Side-chain replacements in a minibinder against a Streptomyces GntR family protein

The target was a regulatory GntR family protein from an unclassified Streptomyces, possibly a single domain of it. Its site combined an arginine-rich helix with neighbouring loops and a stretch near the N-terminus. All structures and binding effects described here were computed, and none was measured.

Target sequence: MTRGGVRPVSATDLSNTGHVLLTRIARGDHFFGSALPLPADLAAELRVPEICVRSALDRLHDLGVLDRDAGHRLVVASRERWKVRHAEPGPGAVAAARQLRGEIRDGVHRVGHPLPPGRDLVRLLGLSPRDVRRALRDLAAEGLLALPVKGNAIVISSHPTPVPPAELLNPGMDGASC

Starting binder, 74 residues: FMLSFLEGEEEMSPEERDAAYSDLIEEAAEYGEGMLAQMVPYMTPAQREHFIAAAEKLPDEDLRERFLAILRAA

Predicted starting complex, target first:
Amino acid sequence: MTRGGVRPVSATDLSNTGHVLLTRIARGDHFFGSALPLPADLAAELRVPEICVRSALDRLHDLGVLDRDAGHRLVVASRERWKVRHAEPGPGAVAAARQLRGEIRDGVHRVGHPLPPGRDLVRLLGLSPRDVRRALRDLAAEGLLALPVKGNAIVISSHPTPVPPAELLNPGMDGASC
Amino acid sequence: FMLSFLEGEEEMSPEERDAAYSDLIEEAAEYGEGMLAQMVPYMTPAQREHFIAAAEKLPDEDLRERFLAILRAA
């Protein structure tokens, strides 16, 4: 216990936006040492207010996930500096994400429209609520969903954001993957 | 998003409802008070009472007091 009495509550203290960004970084969307997109660009992509992105980025910097380079850009820090652990998804979360990703790709859930409520997704998928929530965060990290604070997850793309393969990590051109 | 897991709670048994609220509180406890604070403005008064009851069951005294302060300030 610390004198502030806040240590257990503040161990990670990430918003849903923070969780989505952490997941993107942990999955390799942004490599160690690479700079993140600007907060305004992330806010547009994630469909959340820019203030929510800025708060999440500040928290990830405090947690050692992000660092600043010689300029003012936030870059992904080496994993040994991270004060938060990003756990791999369990098999249920993987299965839920795979099924929903396929349904979104196939047009069962249309771009611009909400998914069923979380409780209905739990019933339909036959998986735990924690697995379903993890899957939805993973799909949001892939760029398929927005996760508004109020309301259901919303489909924002039918195709996930590409993750660069290992072979393309050394092309030497910034625009090669864009 | 998180609150959509309570959709249709009126049709849940008391046991199912308590489990659903405990599940959300326990996830927020794992990730910190920021996740809880983000939900508070969107809770109904009845939902807030159920969240309070679930938070009262948290074993960590400091975390319990912080969560209750957040829930009661609304």

The target's helix presented Arg130, Arg133 and Arg137 beside the nonpolar Val132 and Leu136. Each mutant was made from the best design so far, the incumbent, and compared with it.

D23W+L24A altered the binder's second helix, where Asp23 touched the target's Arg130 and formed a salt bridge with Arg133, and Leu24 rested against Arg133. The mutant underperformed severely in silico. It had no reliable binding pose, perhaps because Arg133 lost a counter-charge and a nonpolar neighbour together.

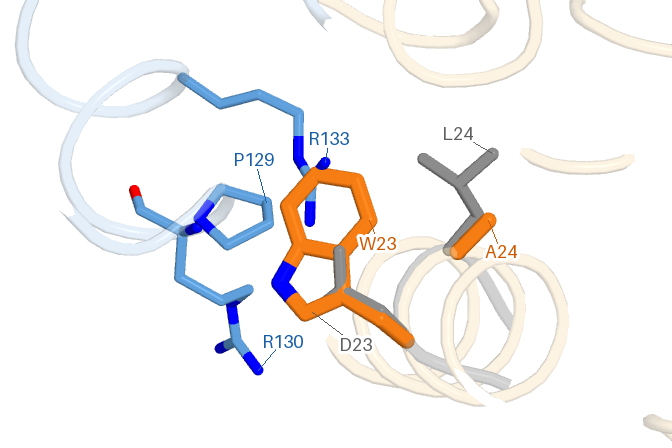
D23W+L24A overlaid on the incumbent's pose near Pro129, Arg130 and Arg133, with old side chains gray, new ones orange and target residues blue. Dashes in these pictures mark polar contacts in a single prediction; the text follows the consensus of the predictions, so the two can differ.

M12I+E27H replaced Met12, which lay against the target's Arg119, and Glu27, which paired with Arg130, Arg133 and Arg137. Binding was predicted to be far weaker, and the complex could not be modelled with confidence. Histidine would poorly replace a carboxylate among arginines, although the isoleucine may have contributed.

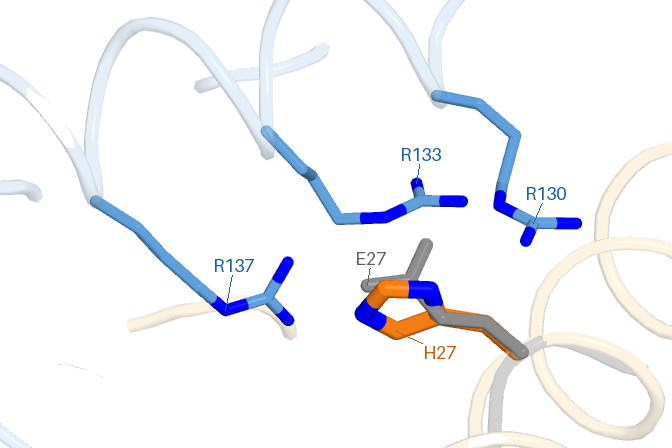
E27H overlaid on the incumbent's pose, with target Arg130, Arg133 and Arg137.

R66L changed a residue in the binder's fifth helix that touched the target's Val9. Predicted binding was essentially unchanged, so the incumbent stayed. Leucine kept the contact, suggesting that the positive charge mattered little.

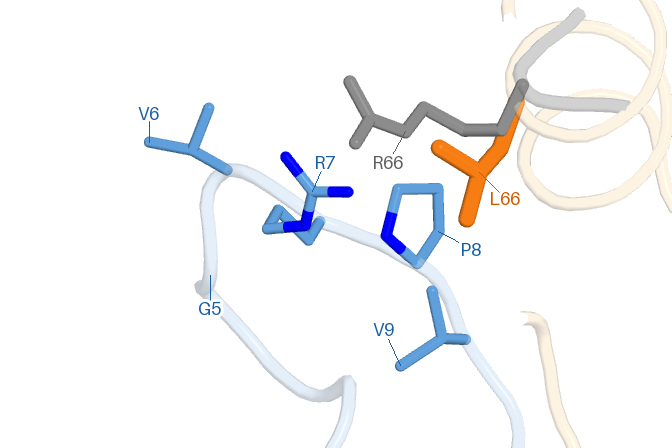
R66L beside target residues Gly5 to Val9.

In F1L+E30D+Y42L, the original Phe1 sat among the target's Asn16, Arg133, Leu136 and Leu147, with backbone hydrogen bonds to Pro148, Val149 and Gly151. Glu30 paired with Arg130, and Tyr42 lay on Val149 and Lys150. This mutant underperformed in silico. Asp30 and Leu42 kept their predecessors' partners, but Leu1 touched only Arg133, Leu136 and Arg137 and lost the backbone bonds. The missing ring at position 1 was therefore a plausible, though unisolated, cause.

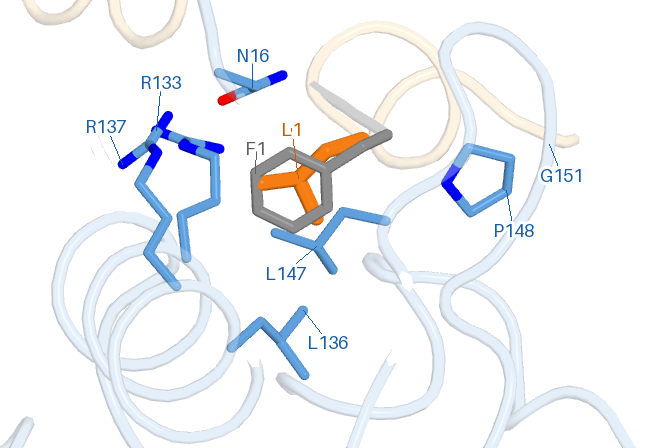
F1L among target Asn16, Arg133, Leu136, Arg137, Leu147, Pro148 and Gly151.

E7K+E33A removed two binder acids: Glu7, against the target's Pro117, and Glu33, against Val9 and close to the like-charged Asp13. The mutant performed about as well as the incumbent in silico and was not adopted. Lys7 still touched Pro117 and bonded to Arg119 through its backbone, while Ala33 made little contact. The target's Asp13 gained a salt bridge with binder Arg66 but lost a bond to Gly34, so gains and losses may have cancelled.

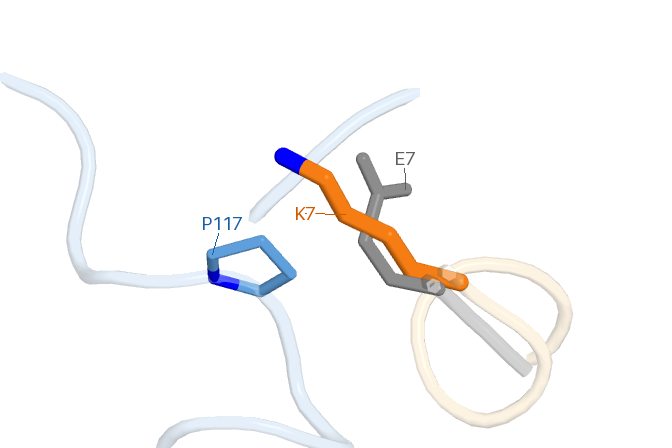
E7K next to target Pro117.

M35F+R66W put aromatic rings in place of Met35, which touched the target's His19, and Arg66, which touched Val9. The mutant was predicted to bind more weakly. Phe35 reached Ser15, Asn16, His19 and Arg137, Trp66 moved to Arg3, and Arg130 exchanged its salt bridge with binder Glu27 for one with Asp23. These contacts did not clearly explain the decline.

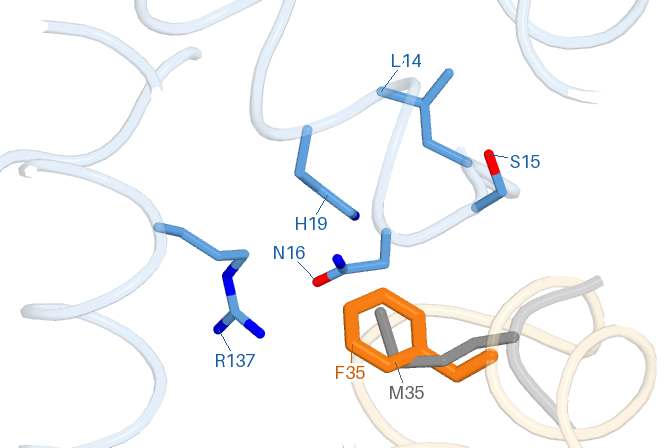
M35F with target Leu14, Ser15, Asn16, His19 and Arg137.

F1L+F5Y+L24A changed the three binder residues Phe1, Phe5 and Leu24, all of which touched the target's Arg133. Phe5 also nestled among Gly118, Val122, Pro129, Val132 and Leu136. Predicted binding fell sharply, and no dependable pose emerged. A hydroxyl may be unwelcome in that largely nonpolar pocket, but both accompanying replacements had already appeared in weaker mutants.

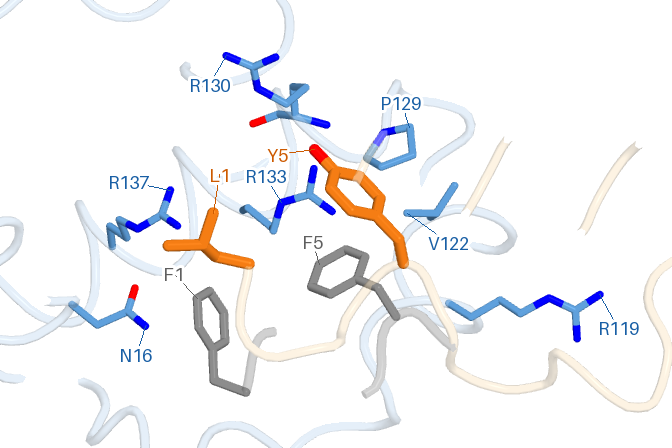
F1L+F5Y overlaid on the incumbent's pose, with target Asn16, Val122, Pro129, Arg133 and Arg137.

S4Q+D23Y replaced Ser4, whose side chain and backbone both bonded to the backbone of the target's Gly118, and Asp23, the partner of Arg133. In silico it underperformed by a wide margin, leaving the binder's placement uncertain. Glutamine may have been too long for serine's close approach, and a ring again displaced an acid facing arginines.

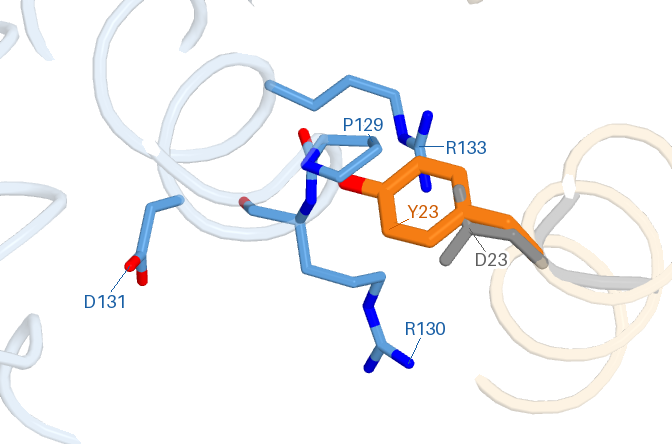
D23Y overlaid on the incumbent's pose, with target Pro129, Arg130, Asp131 and Arg133.

S4K+F5G changed the serine bonded to the target's Gly118 together with the phenylalanine in the adjoining pocket. Much weaker binding was predicted, without a trustworthy pose. Glycine would empty the pocket and could loosen the first helix, while lysine would bring positive charge near the target's Arg119.

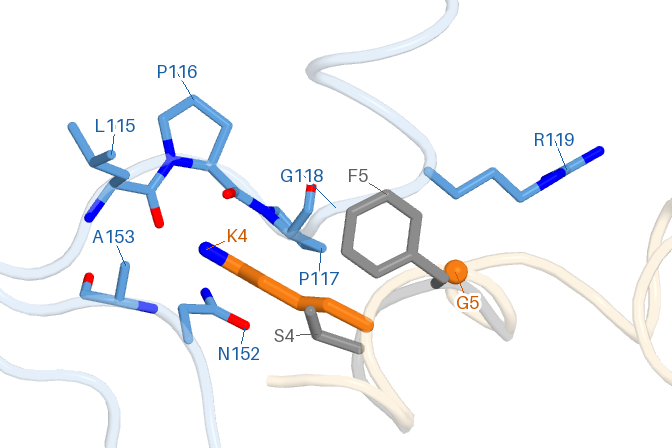
S4K+F5G overlaid on the incumbent's pose, with target Leu115 to Arg119, Asn152 and Ala153.

F5L+L24R+E30I replaced the pocket residue Phe5, Leu24 on the target's Arg133, and Glu30, paired with Arg130. The mutant greatly underperformed in silico and yielded no credible complex. Adding an arginine while removing an acid probably suited this positive surface badly, and leucine would fill the pocket less fully.

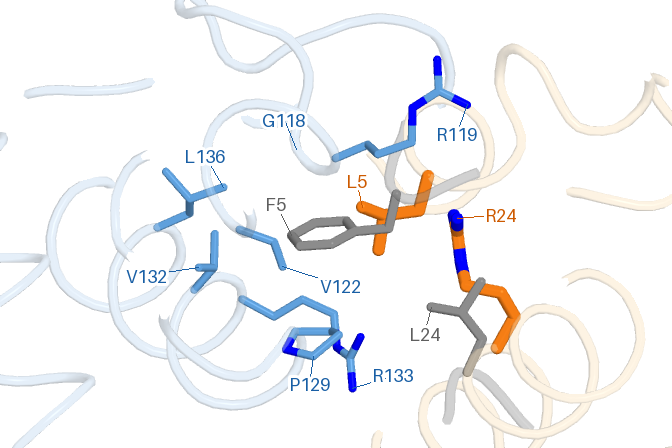
F5L+L24R with target Gly118, Val122, Pro129, Val132, Arg133 and Leu136.

G8D added a side chain to a binder loop residue whose backbone bonded to the target's Arg119. The prediction hardly moved, and the starting design remained the incumbent. Asp8 only grazed Arg119, with neither a salt bridge nor the backbone bond, so a nearby opposite charge was apparently not enough.

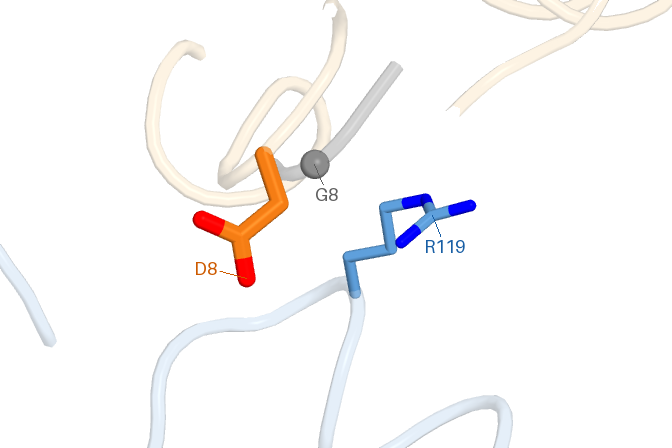
G8D beside target Arg119.

Q38E altered a glutamine in the binder's third helix that rested on the target's Val149. It outperformed the incumbent in silico and took its place. Glu38 kept that contact, reached Cys52, and formed hydrogen bonds with Thr17 and the backbone of Asn16. Because this replacement stood alone, the gain could be assigned to it, probably reflecting how well a carboxylate accepts bonds from hydroxyls and backbone amides.

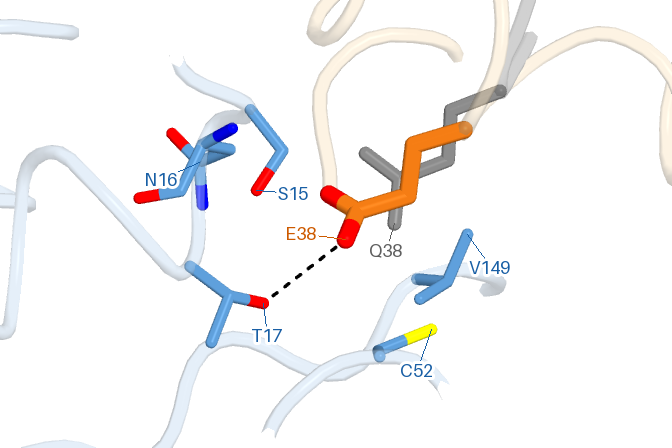
Q38E with target Ser15, Asn16, Thr17, Cys52 and Val149.

M12L+Y31H+G34N was built on the Glu38 design. Met12 touched the target's Arg119; Tyr31 lay against His19 and bonded through its backbone to Thr12 and Asp13; and the backbone of Gly34 bonded to Asp13. The mutant was predicted to bind more tightly, and all three replacements were carried forward. Leu12 stayed on Arg119. His31 hydrogen-bonded to His19 and paired its backbone with those of Asp13 and Leu14, while Asn34 touched Ser15 and bonded to both the side chain and backbone of Asp13. This richer polar network probably helped, although no replacement could be credited individually.

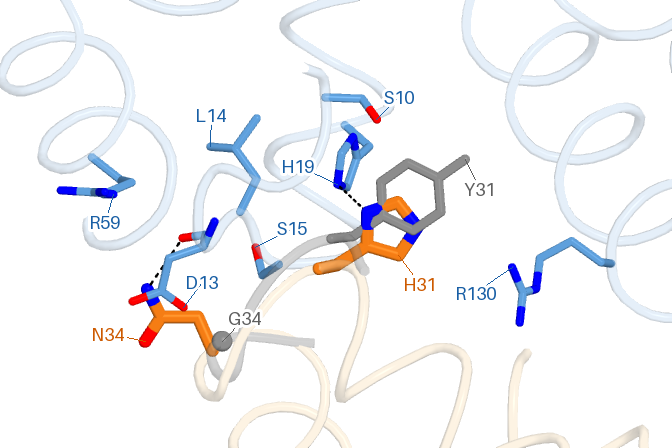
Y31H+G34N with target Asp13, Leu14, Ser15 and His19.

F5L+E27Y replaced Phe5, still in its pocket, and Glu27, now paired with the target's Arg133 and Arg137. Predicted binding weakened drastically, and the pose became indeterminate. A smaller pocket residue and the loss of salt bridges were both plausible causes.

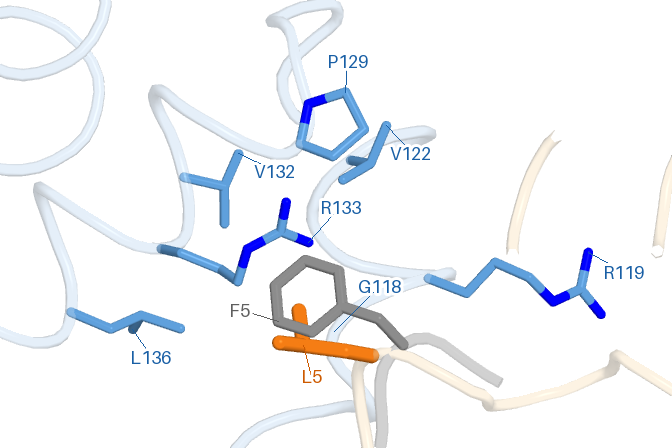
F5L overlaid on the incumbent's pose, with target Gly118, Val122, Pro129, Val132, Arg133 and Leu136.

M2Q+Y42F changed Met2, against the target's Arg133, and Tyr42, against Val149 and Lys150. The pair outperformed in silico, giving a new incumbent. Gln2 merely brushed the target, and Phe42 kept the same partners without the hydroxyl. Elsewhere, binder Phe1 gained contact with Arg137, Phe5 regained Leu136, and Glu38 bonded to Ser15. The benefit may thus have come indirectly, through better seating, from either replacement or both.

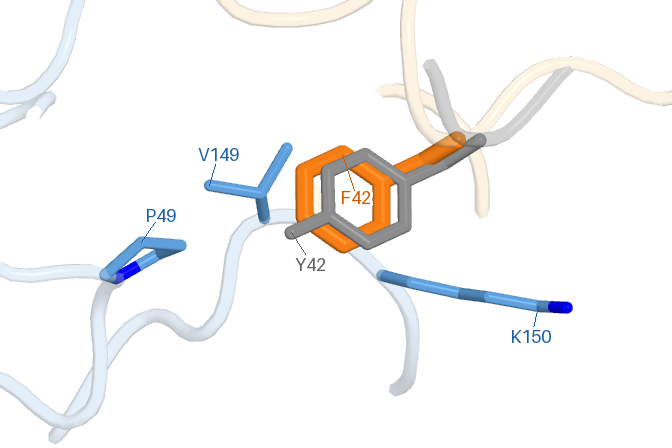
Y42F with target Pro49, Val149 and Lys150.

E7S+G32Y replaced Glu7, which touched the target's Pro117 and bonded to Arg119 through its backbone, and Gly32, which scarcely reached Asp13. This mutant was predicted to bind far more weakly and had no convincing pose. Position 7 had earlier accepted lysine, so suspicion fell on Gly32, whose turn between helices may require glycine's flexibility, though the two effects were not separated.

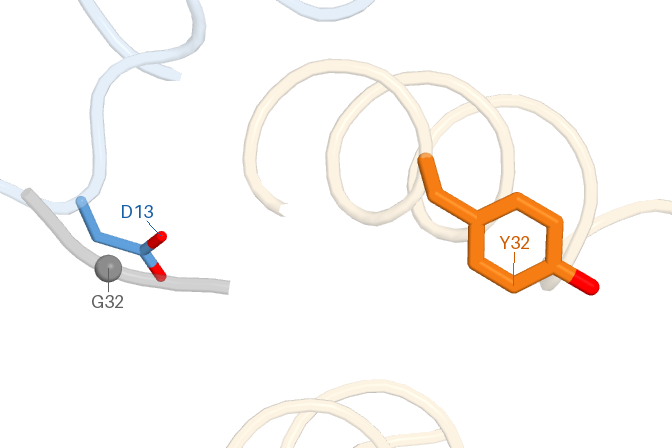
G32Y overlaid on the incumbent's pose beside target Asp13.

E30M removed the binder acid that paired with the target's Arg130. It underperformed in silico and was set aside. Met30 touched Arg130 without balancing its charge, and although Glu27 took up a salt bridge there, Phe1 lost Arg137, Phe5 lost Leu136 and Gly8 lost its bond to Arg119. The acid at position 30 probably helped hold the wider interface in place.

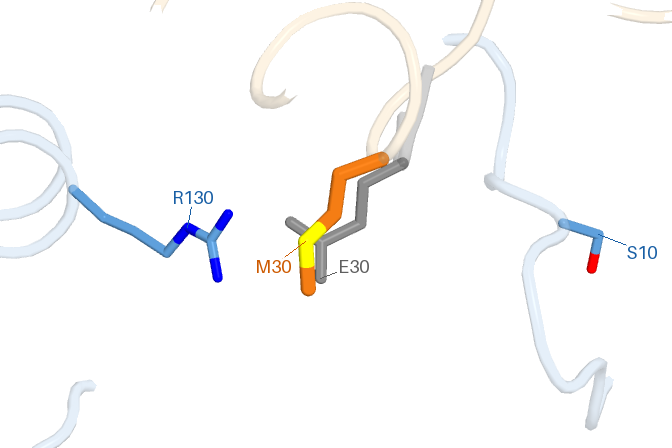
E30M with target Ser10 and Arg130.

The best design overall was therefore M2Q+M12L+Y31H+G34N+Q38E+Y42F. It was predicted to bind far more tightly than the starting design, with a confidently modelled interface.

Final binder: FQLSFLEGEEELSPEERDAAYSDLIEEAAEHGENMLAEMVPFMTPAQREHFIAAAEKLPDEDLRERFLAILRAA

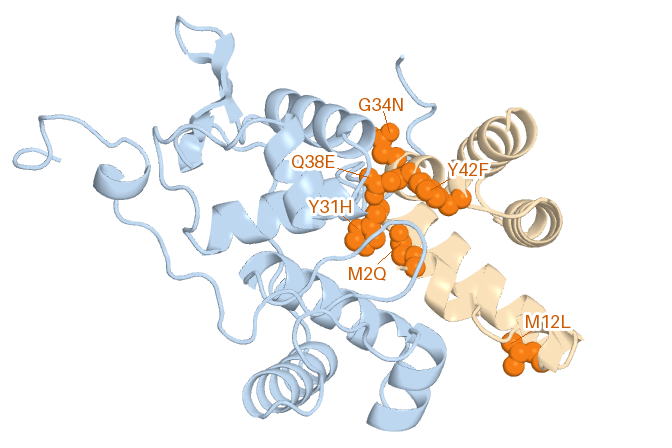
The whole final complex, with the target pale blue, the binder pale orange and side chains differing from the start as orange spheres.

The predictions favored a binder anchored by Phe1 and Phe5 on the nonpolar surface around the target's Val122, Val132, Leu136 and Leu147, with a small Ser4 bonded to Gly118. They favored acids at binder positions 23, 27 and 30 facing Arg130, Arg133 and Arg137, with Leu24 against Arg133. Among these positions only 30 was tested alone, so the rest were inferred from combined replacements. Along the target's Asp13 to His19, they favored hydrogen-bonding side chains: most clearly Glu38, and jointly His31 and Asn34. Phe42 suited Val149 and Lys150, while positions 8 and 66 each tolerated a single replacement without benefit. The changes to avoid, by the same predictions, were shrinking or hydroxylating the anchoring phenylalanines, lengthening Ser4, placing neutral or positive residues where acids met arginines, and probably adding bulk at Gly32 or Met35.